Interviewer: A phenylalanine near the start of a helix stands out at this site on an archaeal citrate lyase acyl carrier protein (ACP).

The target sequence is: MTERRLKREGVAGTYEREDCIVKLSPAEPGSGIKIEIEGKSRDVFRDEVFRLLEETLKGMGIEDAKVWSKGASPLNFTIIARTKAAAIKGGAFE

The starting nanobody is: QVQLQESGGGLVQPGGSLRLSCAASGSPVSRMLLGWYRQDPGKGRELVALIFGGDPPDYAGSVKGRFTISRDNAKNTVYLEMSSLKPEDTAVYYCNAIKRTRSGGVRDFWGQGTQVTVSS

Predicted starting complex, target first:
């Protein structure tokens, strides 16, 4: 069973309407997923954004990550898309 | 009700090429988040390639430069063109689509998978 780990910072997305920025950074094994949410998403649908970020990472096999996200009313599938793209750019599948 | 059907898998020699197809119905591929995943026995599915909106595709580092994801909106089909295949590319390959629902949520759809075996 191969653990998937971020090897470097990966960033995807924009702070445009219905989009979000997702930035993933490596974290210590066992630290879990630590999420900081900024922008309108900090206050509006925060729990849903948090859940999607965490579930998408775990679904990809990533159990330890630092996550920063800034969104302006992002669509749910856009959050998923940006998280997956950021994980790829962060080297999780090398 | 999105349905996805993969085809194009098979047995190839190392260094060979294959083109996988994923025929979609129930929603235009232009309106979905699309990806190819692969799975070894006893392991979780590994993201291989991702295509979303007008963005350039993203590729797992293990396949970058060798695999190409694309879509044909007229045929409502997603492709994975694989070249320079290696034994470690042996896996079941799955097409994945994520669609928005009317309520603002998402629906996740998977194909049945197609076996790719790279062996001499």
């Amino acid at each position: 069973m191969t653990e998937r780990r971020l090897k470097r910072e990966g960033v995807a997305g924009t702070y445009e309407r219905e989009d979000c920025i997702v930035k993933l950074s490596p974290a210590e094994p066992g630290s879990g997923i630590k999420i900081e949410i900024e922008g309108k998403s900090r206050d509006v649908f925060r729990d849903e954004v948090f859940r999607l970020l965490e579930e998408t990472l775990k679904g990809m096999g990533i159990e330890d990550a630092k996550v920063w996200s800034k969104g302006a009313s992002p669509l749910n599938f856009t959050i998923i898309a940006r998280t997956k793209a950021a994980a790829i750019k962060g080297g999780a599948f090398e | 009700q999105v349905q996805l059907q993969e085809s194009g898998g098979g047995l190839v020699q190392p260094g060979g090429s294959l083109r996988l197809s994923c025929a979609a119905s129930g929603s235009p591929v232009s309106r979905m988040l699309l990806g190819w995943y692969r799975q070894d026995p006893g392991k979780g599915r590994e993201l291989v390639a991702l295509i979303f909106g007008g963005d350039p595709p993203d590729y797992a580092g293990s396949v970058k430069g060798r695999f190409t994801i694309s879509r044909d909106n007229a045929k409502n089909t997603v492709y994975l063109e694989m070249s320079s295949l290696k034994p470690e590319d042996t896996a079941v390959y799955y097409c994945n689509a994520i669609k928005r629902t009317r309520s603002g949520g998402v629906r996740d759809f998977w194909g049945q998978g197609t076996q790719v075996t790279v062996s001499s």

How do they meet?

Designer: That phenylalanine is target F77, on a helix that continues through I80, A81, R82, K84, A85, I88 and K89. The nanobody's three CDR loops cover this helix, while its framework reaches target K84, I88, F93 and R4. Numbering is sequential along each chain, not an antibody scheme. Every structure and outcome here is a computed prediction, not a laboratory measurement.

Interviewer: The starting nanobody is our template until a mutant improves on it. Does D58N/R100G make it stick better?

Designer: No, predicted binding is far worse. In CDR2, N58 touches target A85 but gives up the aspartate's salt bridge to K89 and contact with I88. In CDR3, R100 lies against target L75 and F77, whereas glycine only grazes F77. Either loss could be responsible.

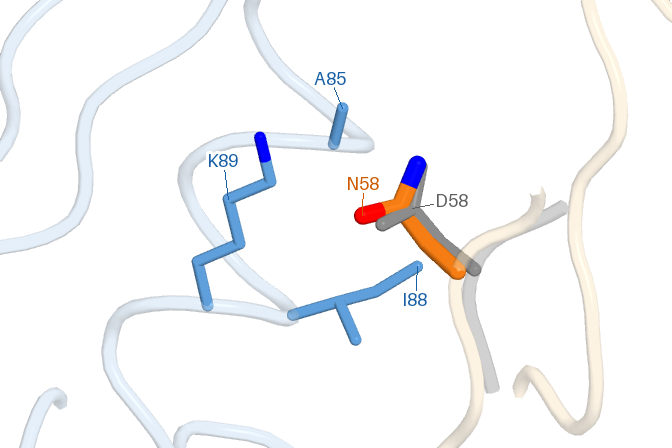
D58N beside target A85, I88 and K89, with the old side chain gray, the new one orange and target residues blue. In every panel, a dashed line is a polar contact in that particular model; a bond that most other predictions lack is treated as absent in the text.

Interviewer: Is binding lost with L33W/I98M/R100M?

Designer: Yes, modelled binding declines sharply. The template's L33, in CDR1, rests on target I80 and A81, with I98 and R100 near target F77. The mutant cannot be placed reliably. Tryptophan may be too bulky, but the methionines could contribute.

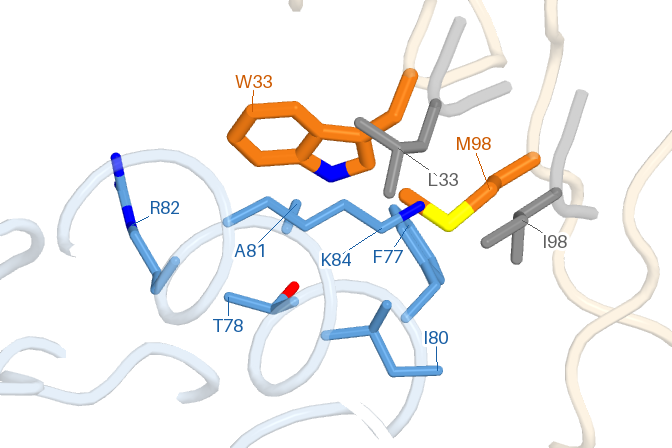
L33W and I98M with target F77, T78, I80, A81, R82 and K84.

Interviewer: What's the verdict on D55S/Y59F/N96Q?

Designer: Unfavourable, with weaker predicted binding. Binder 55 trades its salt bridge to target R82 for a hydrogen bond, and binder G61 loses its backbone bond to target F93. Q96 gains a hydrogen bond to target K84, apparently too little compensation, while position 59 still just brushes target I88.

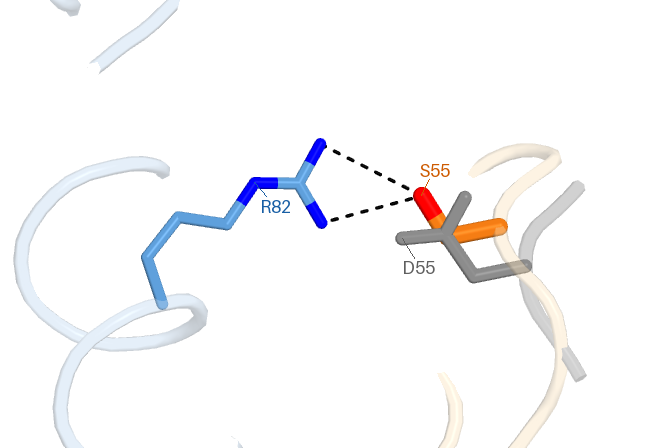
D55S beside target R82.

Interviewer: Quick check on L33R: gain, loss, or wash?

Designer: A large predicted loss, with no dependable pose. Leucine suits the nonpolar surface of target I80 and A81, where a long, charged arginine is probably costly to bury, especially near target K84.

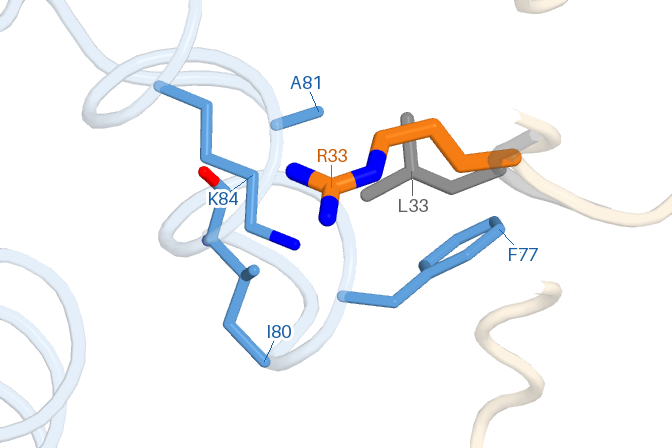
L33R laid onto the template's pose, with target F77, I80, A81 and K84.

Interviewer: Does D58E/R100D/G105P tighten the hold?

Designer: Yes, predicted binding improves, and this becomes the template. The longer E58 keeps target I88 and the K89 salt bridge while adding A85. D100 retains target F77 but leaves L75, and P105 has no lasting contact. Binder I98 settles onto target I80, although binder L50 and V106 lose some packing. Proline may stiffen CDR3, but no single change can take the credit.

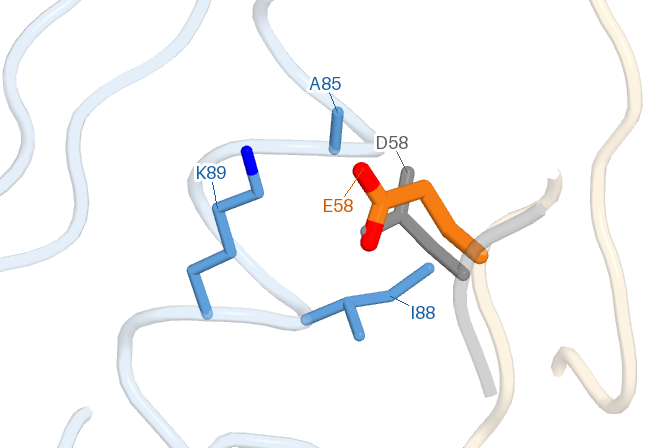
D58E with target A85, I88 and K89.

Interviewer: With R107E, is binding lost?

Designer: No, the prediction is a gain, and E107 joins the template. Neither side chain holds onto the target, yet binder D100 now hydrogen-bonds to the backbone of target N76 and F77, and binder V106 regains target F77. The charge reversal may reposition CDR3 or better suit this positively charged site.

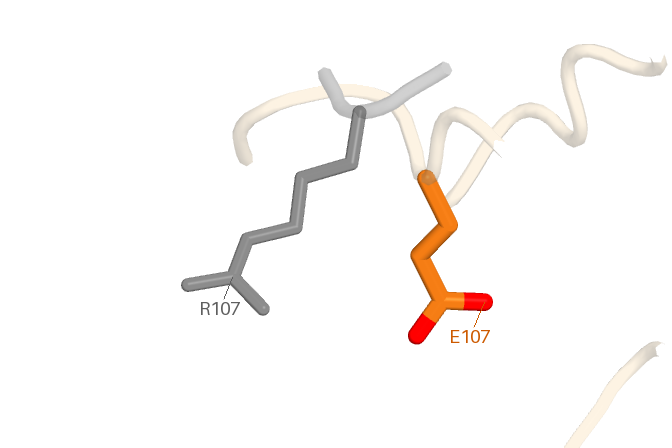
R107E, with no target residue close enough to draw.

Interviewer: What's the verdict on F52A/Y59R?

Designer: Strongly unfavourable in the prediction. The F52 ring in CDR2 nestles among target F77, T78, A81 and R82, and alanine holds none of them. R59, like tyrosine, only skims target I88. CDR3 also shifts, making new contacts but losing D100's hydrogen bonds. The missing ring is the likeliest cause, though it isn't changed alone.

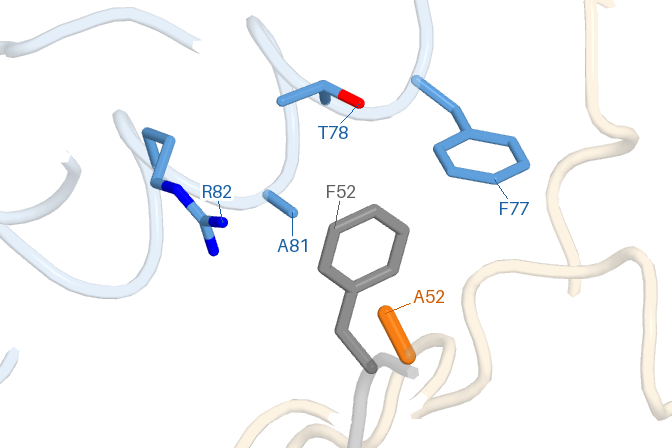
F52A with target F77, T78, A81 and R82.

Interviewer: L33P/N96R/G104Y: gain, loss, or wash?

Designer: A heavy computed loss, and the pose is too uncertain to read. Proline could disrupt position 33's fit on target I80 and A81, R96 could repel target K84, and tyrosine could strain the loop where G104's backbone bonds to target N76. These remain guesses.

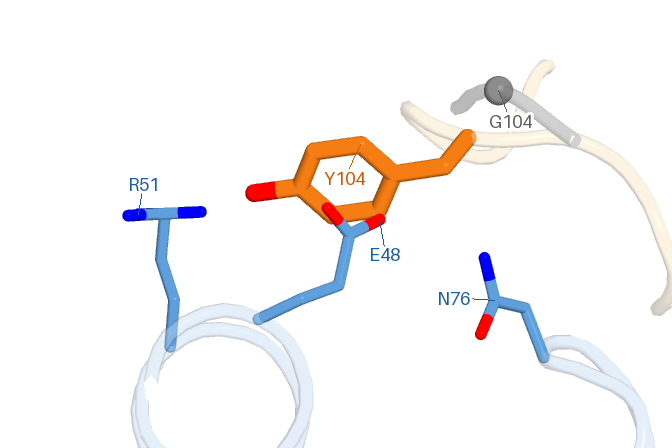
G104Y laid onto the template's pose, with target E48, R51 and N76.

Interviewer: Does R31V/I98L/V106L make the nanobody stick better?

Designer: No, it is expected to bind far worse. Position 31 still hardly meets target F77. L98 adds contact with that ring while L106 loses it, and binder G104 loses its hydrogen bond to target N76. Even conservative changes may upset CDR3's fit, though removing the arginine could matter too.

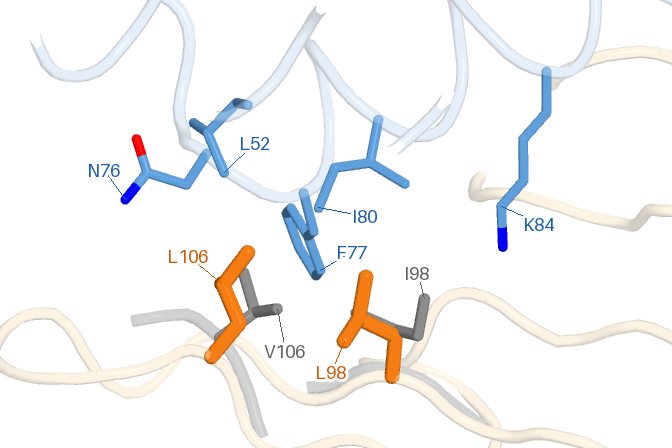
V106L and I98L with target L52, N76, F77, I80 and K84.

Interviewer: Is binding lost with E58V/Y59F?

Designer: Yes, predicted binding falls steeply. V58 touches target A85 and I88 but cannot form the salt bridge to K89, and F59 stays peripheral. Binder S62 also loses a backbone bond to target F93, and binder V106 leaves target F77. Nonpolar contact seems a poor substitute for the charge pair.

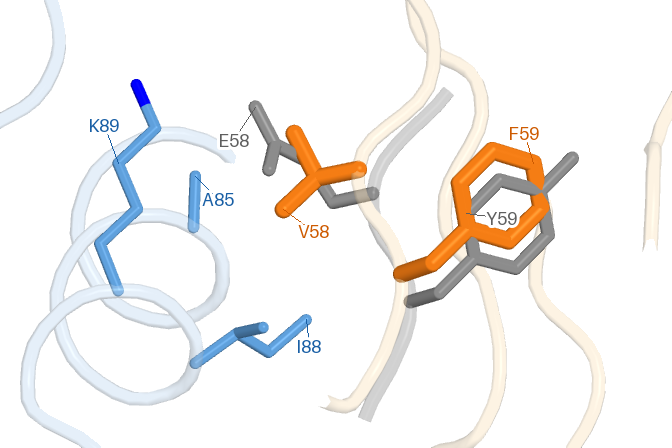
E58V and Y59F with target A85, I88 and K89.

Interviewer: What's the verdict on L33I/L50T?

Designer: Unfavourable, with much weaker modelled binding and no trustworthy placement. In the template, these leucines cover target I80, A81 and K84. Both replacements branch closer to the backbone, and threonine is smaller and polar, so either might spoil the fit.

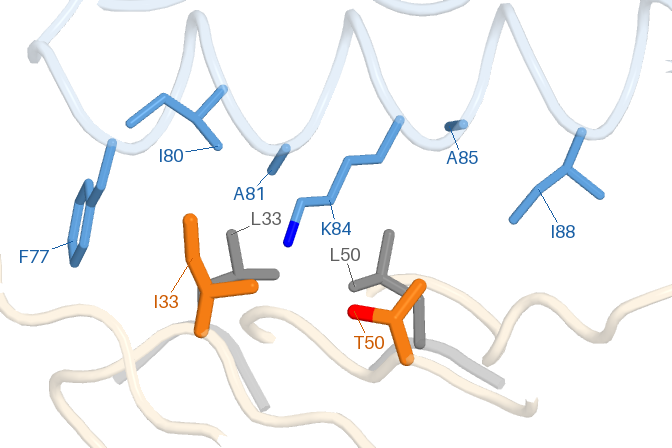
L33I and L50T with target F77, I80, A81, K84, A85 and I88.

Interviewer: Quick check on K99R: gain, loss, or wash?

Designer: A predicted wash, so the template stays. Lysine has no stable contact, and arginine keeps the charge while only grazing target F77. Binder I98 slips off target I80 at little apparent cost.

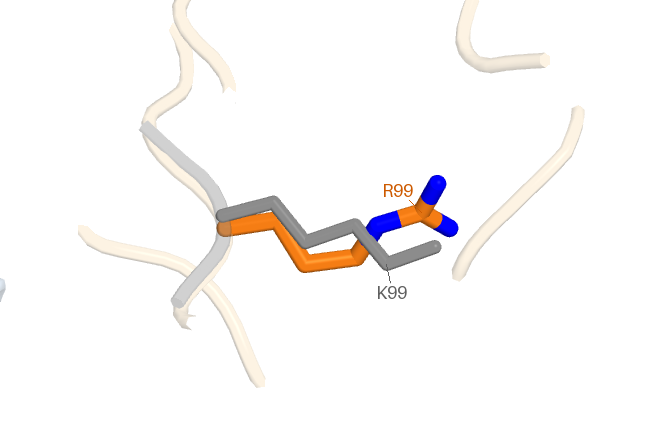
K99R, with no target residue near enough to show.

Interviewer: Does G54D help it stick?

Designer: No, predicted binding stays roughly where it is, and the template keeps glycine. Neither residue engages the target, so this CDR2 position probably leaves the added charge in solvent.

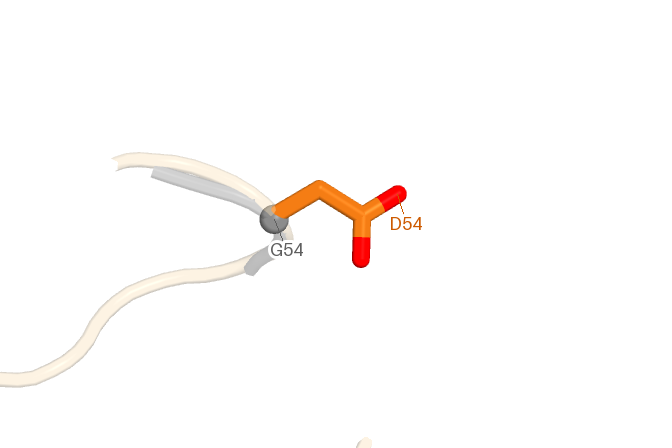
G54D, with no target residue within drawing range.

Interviewer: Is binding lost with I98Y?

Designer: Yes, computed binding declines. Tyrosine still meets target I80, but its bulk seems to rearrange CDR3. Binder T101 and R102 pick up contacts among target S73, L75 and N76, while D100 loses its bonds to the target backbone and V106 leaves target F77. New contacts need not repay those they displace.

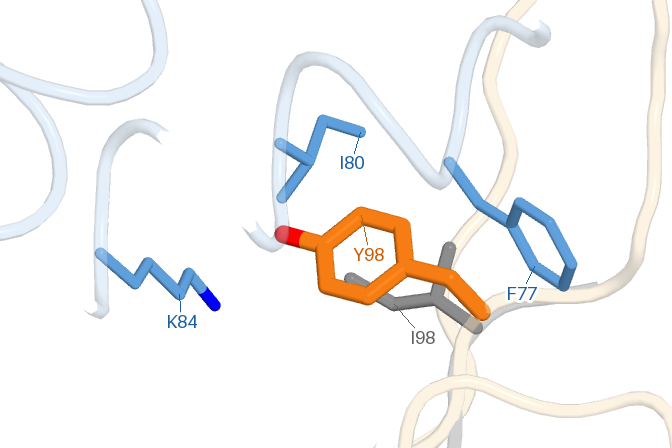
I98Y with target F77, I80 and K84.

Interviewer: What's the verdict on D108E?

Designer: Neutral. Predicted binding is about the same, and the change isn't kept. Neither acid has a lasting partner on the target, so the extra length presumably matters little.

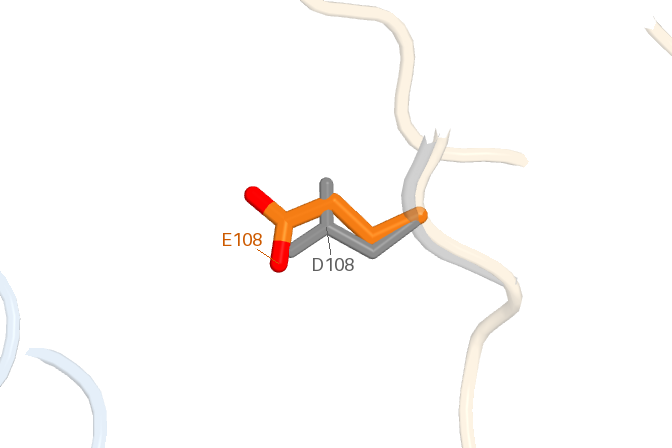
D108E, with no target residue close enough to appear.

Interviewer: L33E/Y59F/D100E: gain, loss, or wash?

Designer: A large modelled loss. E33 forms a salt bridge with target K84 but abandons I80. E100 lies against target L75 and F77 without aspartate's bonds to the backbone, and F59 remains marginal. Elsewhere, binder L50 and I98 gain contacts while S62 and V106 lose some. A charge on the nonpolar patch and an overlong acid at 100 are both plausible causes.

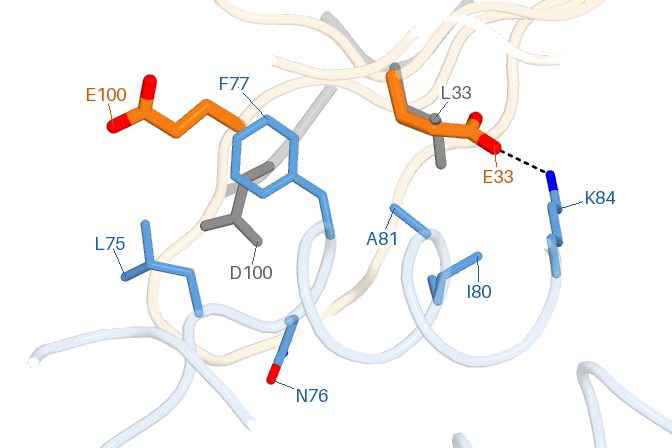
L33E and D100E with target L75, N76, F77, I80, A81 and K84.

Interviewer: Does G53L/K99R make it stick better?

Designer: Yes, predicted binding improves, and both changes enter the template. Where glycine has no steady contact, L53 leans on target F77. R99 has no regular partner and is neutral alone, so leucine probably supplies the gain. Binder D100 also reaches target L75 and binder S62 adds a hydrogen bond to target F93, while I98 leaves target I80.

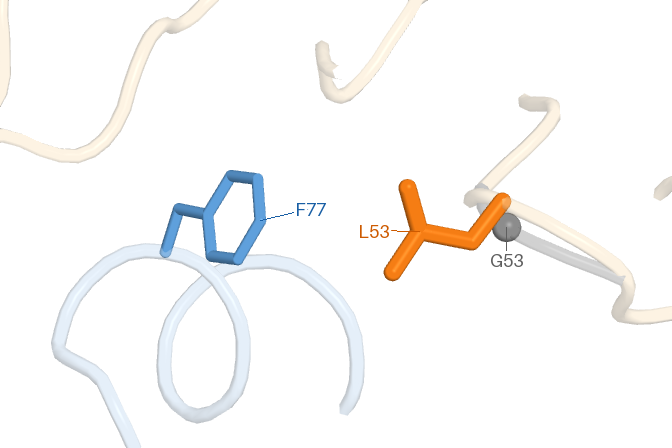
G53L beside target F77.

Interviewer: Which design comes out best overall?

Designer: The one carrying G53L/D58E/K99R/R100D/G105P/R107E. It is predicted to bind far better than the starting nanobody, with a confidently modelled interface.

Its sequence is: QVQLQESGGGLVQPGGSLRLSCAASGSPVSRMLLGWYRQDPGKGRELVALIFLGDPPEYAGSVKGRFTISRDNAKNTVYLEMSSLKPEDTAVYYCNAIRDTRSGPVEDFWGQGTQVTVSS

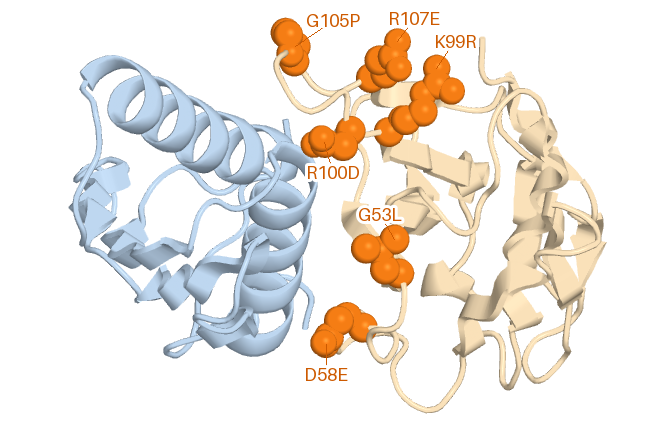
The final complex, with the target pale blue, the binder pale orange and side chains that differ from the start as orange spheres.

Interviewer: What does this target want from a binder?

Designer: The predictions favour a closely fitted nonpolar centre: binder L33 on target I80 and A81, an aromatic F52 among target F77, T78, A81 and R82, and binder L53 and V106 against target F77. Around it they favour acids facing basic residues, with binder D55 and E58 paired to target R82 and K89. Binder D100, a short acid, bonds to the backbone at the helix's start, binder G104 holds target N76, and glutamate at binder 107 seems to help indirectly.

The unchanged framework takes part too: Y37 bonds to target K84, E46 pairs with target R4, and L47 and residues 60 to 62 meet target F93.

The predictions argue against replacing binder L33, removing the ring at 52, neutralising 55 or 58, or putting a bulky ring at 98. Only L33R and I98Y are isolated among those losses, so the other warnings are inferences from combined changes.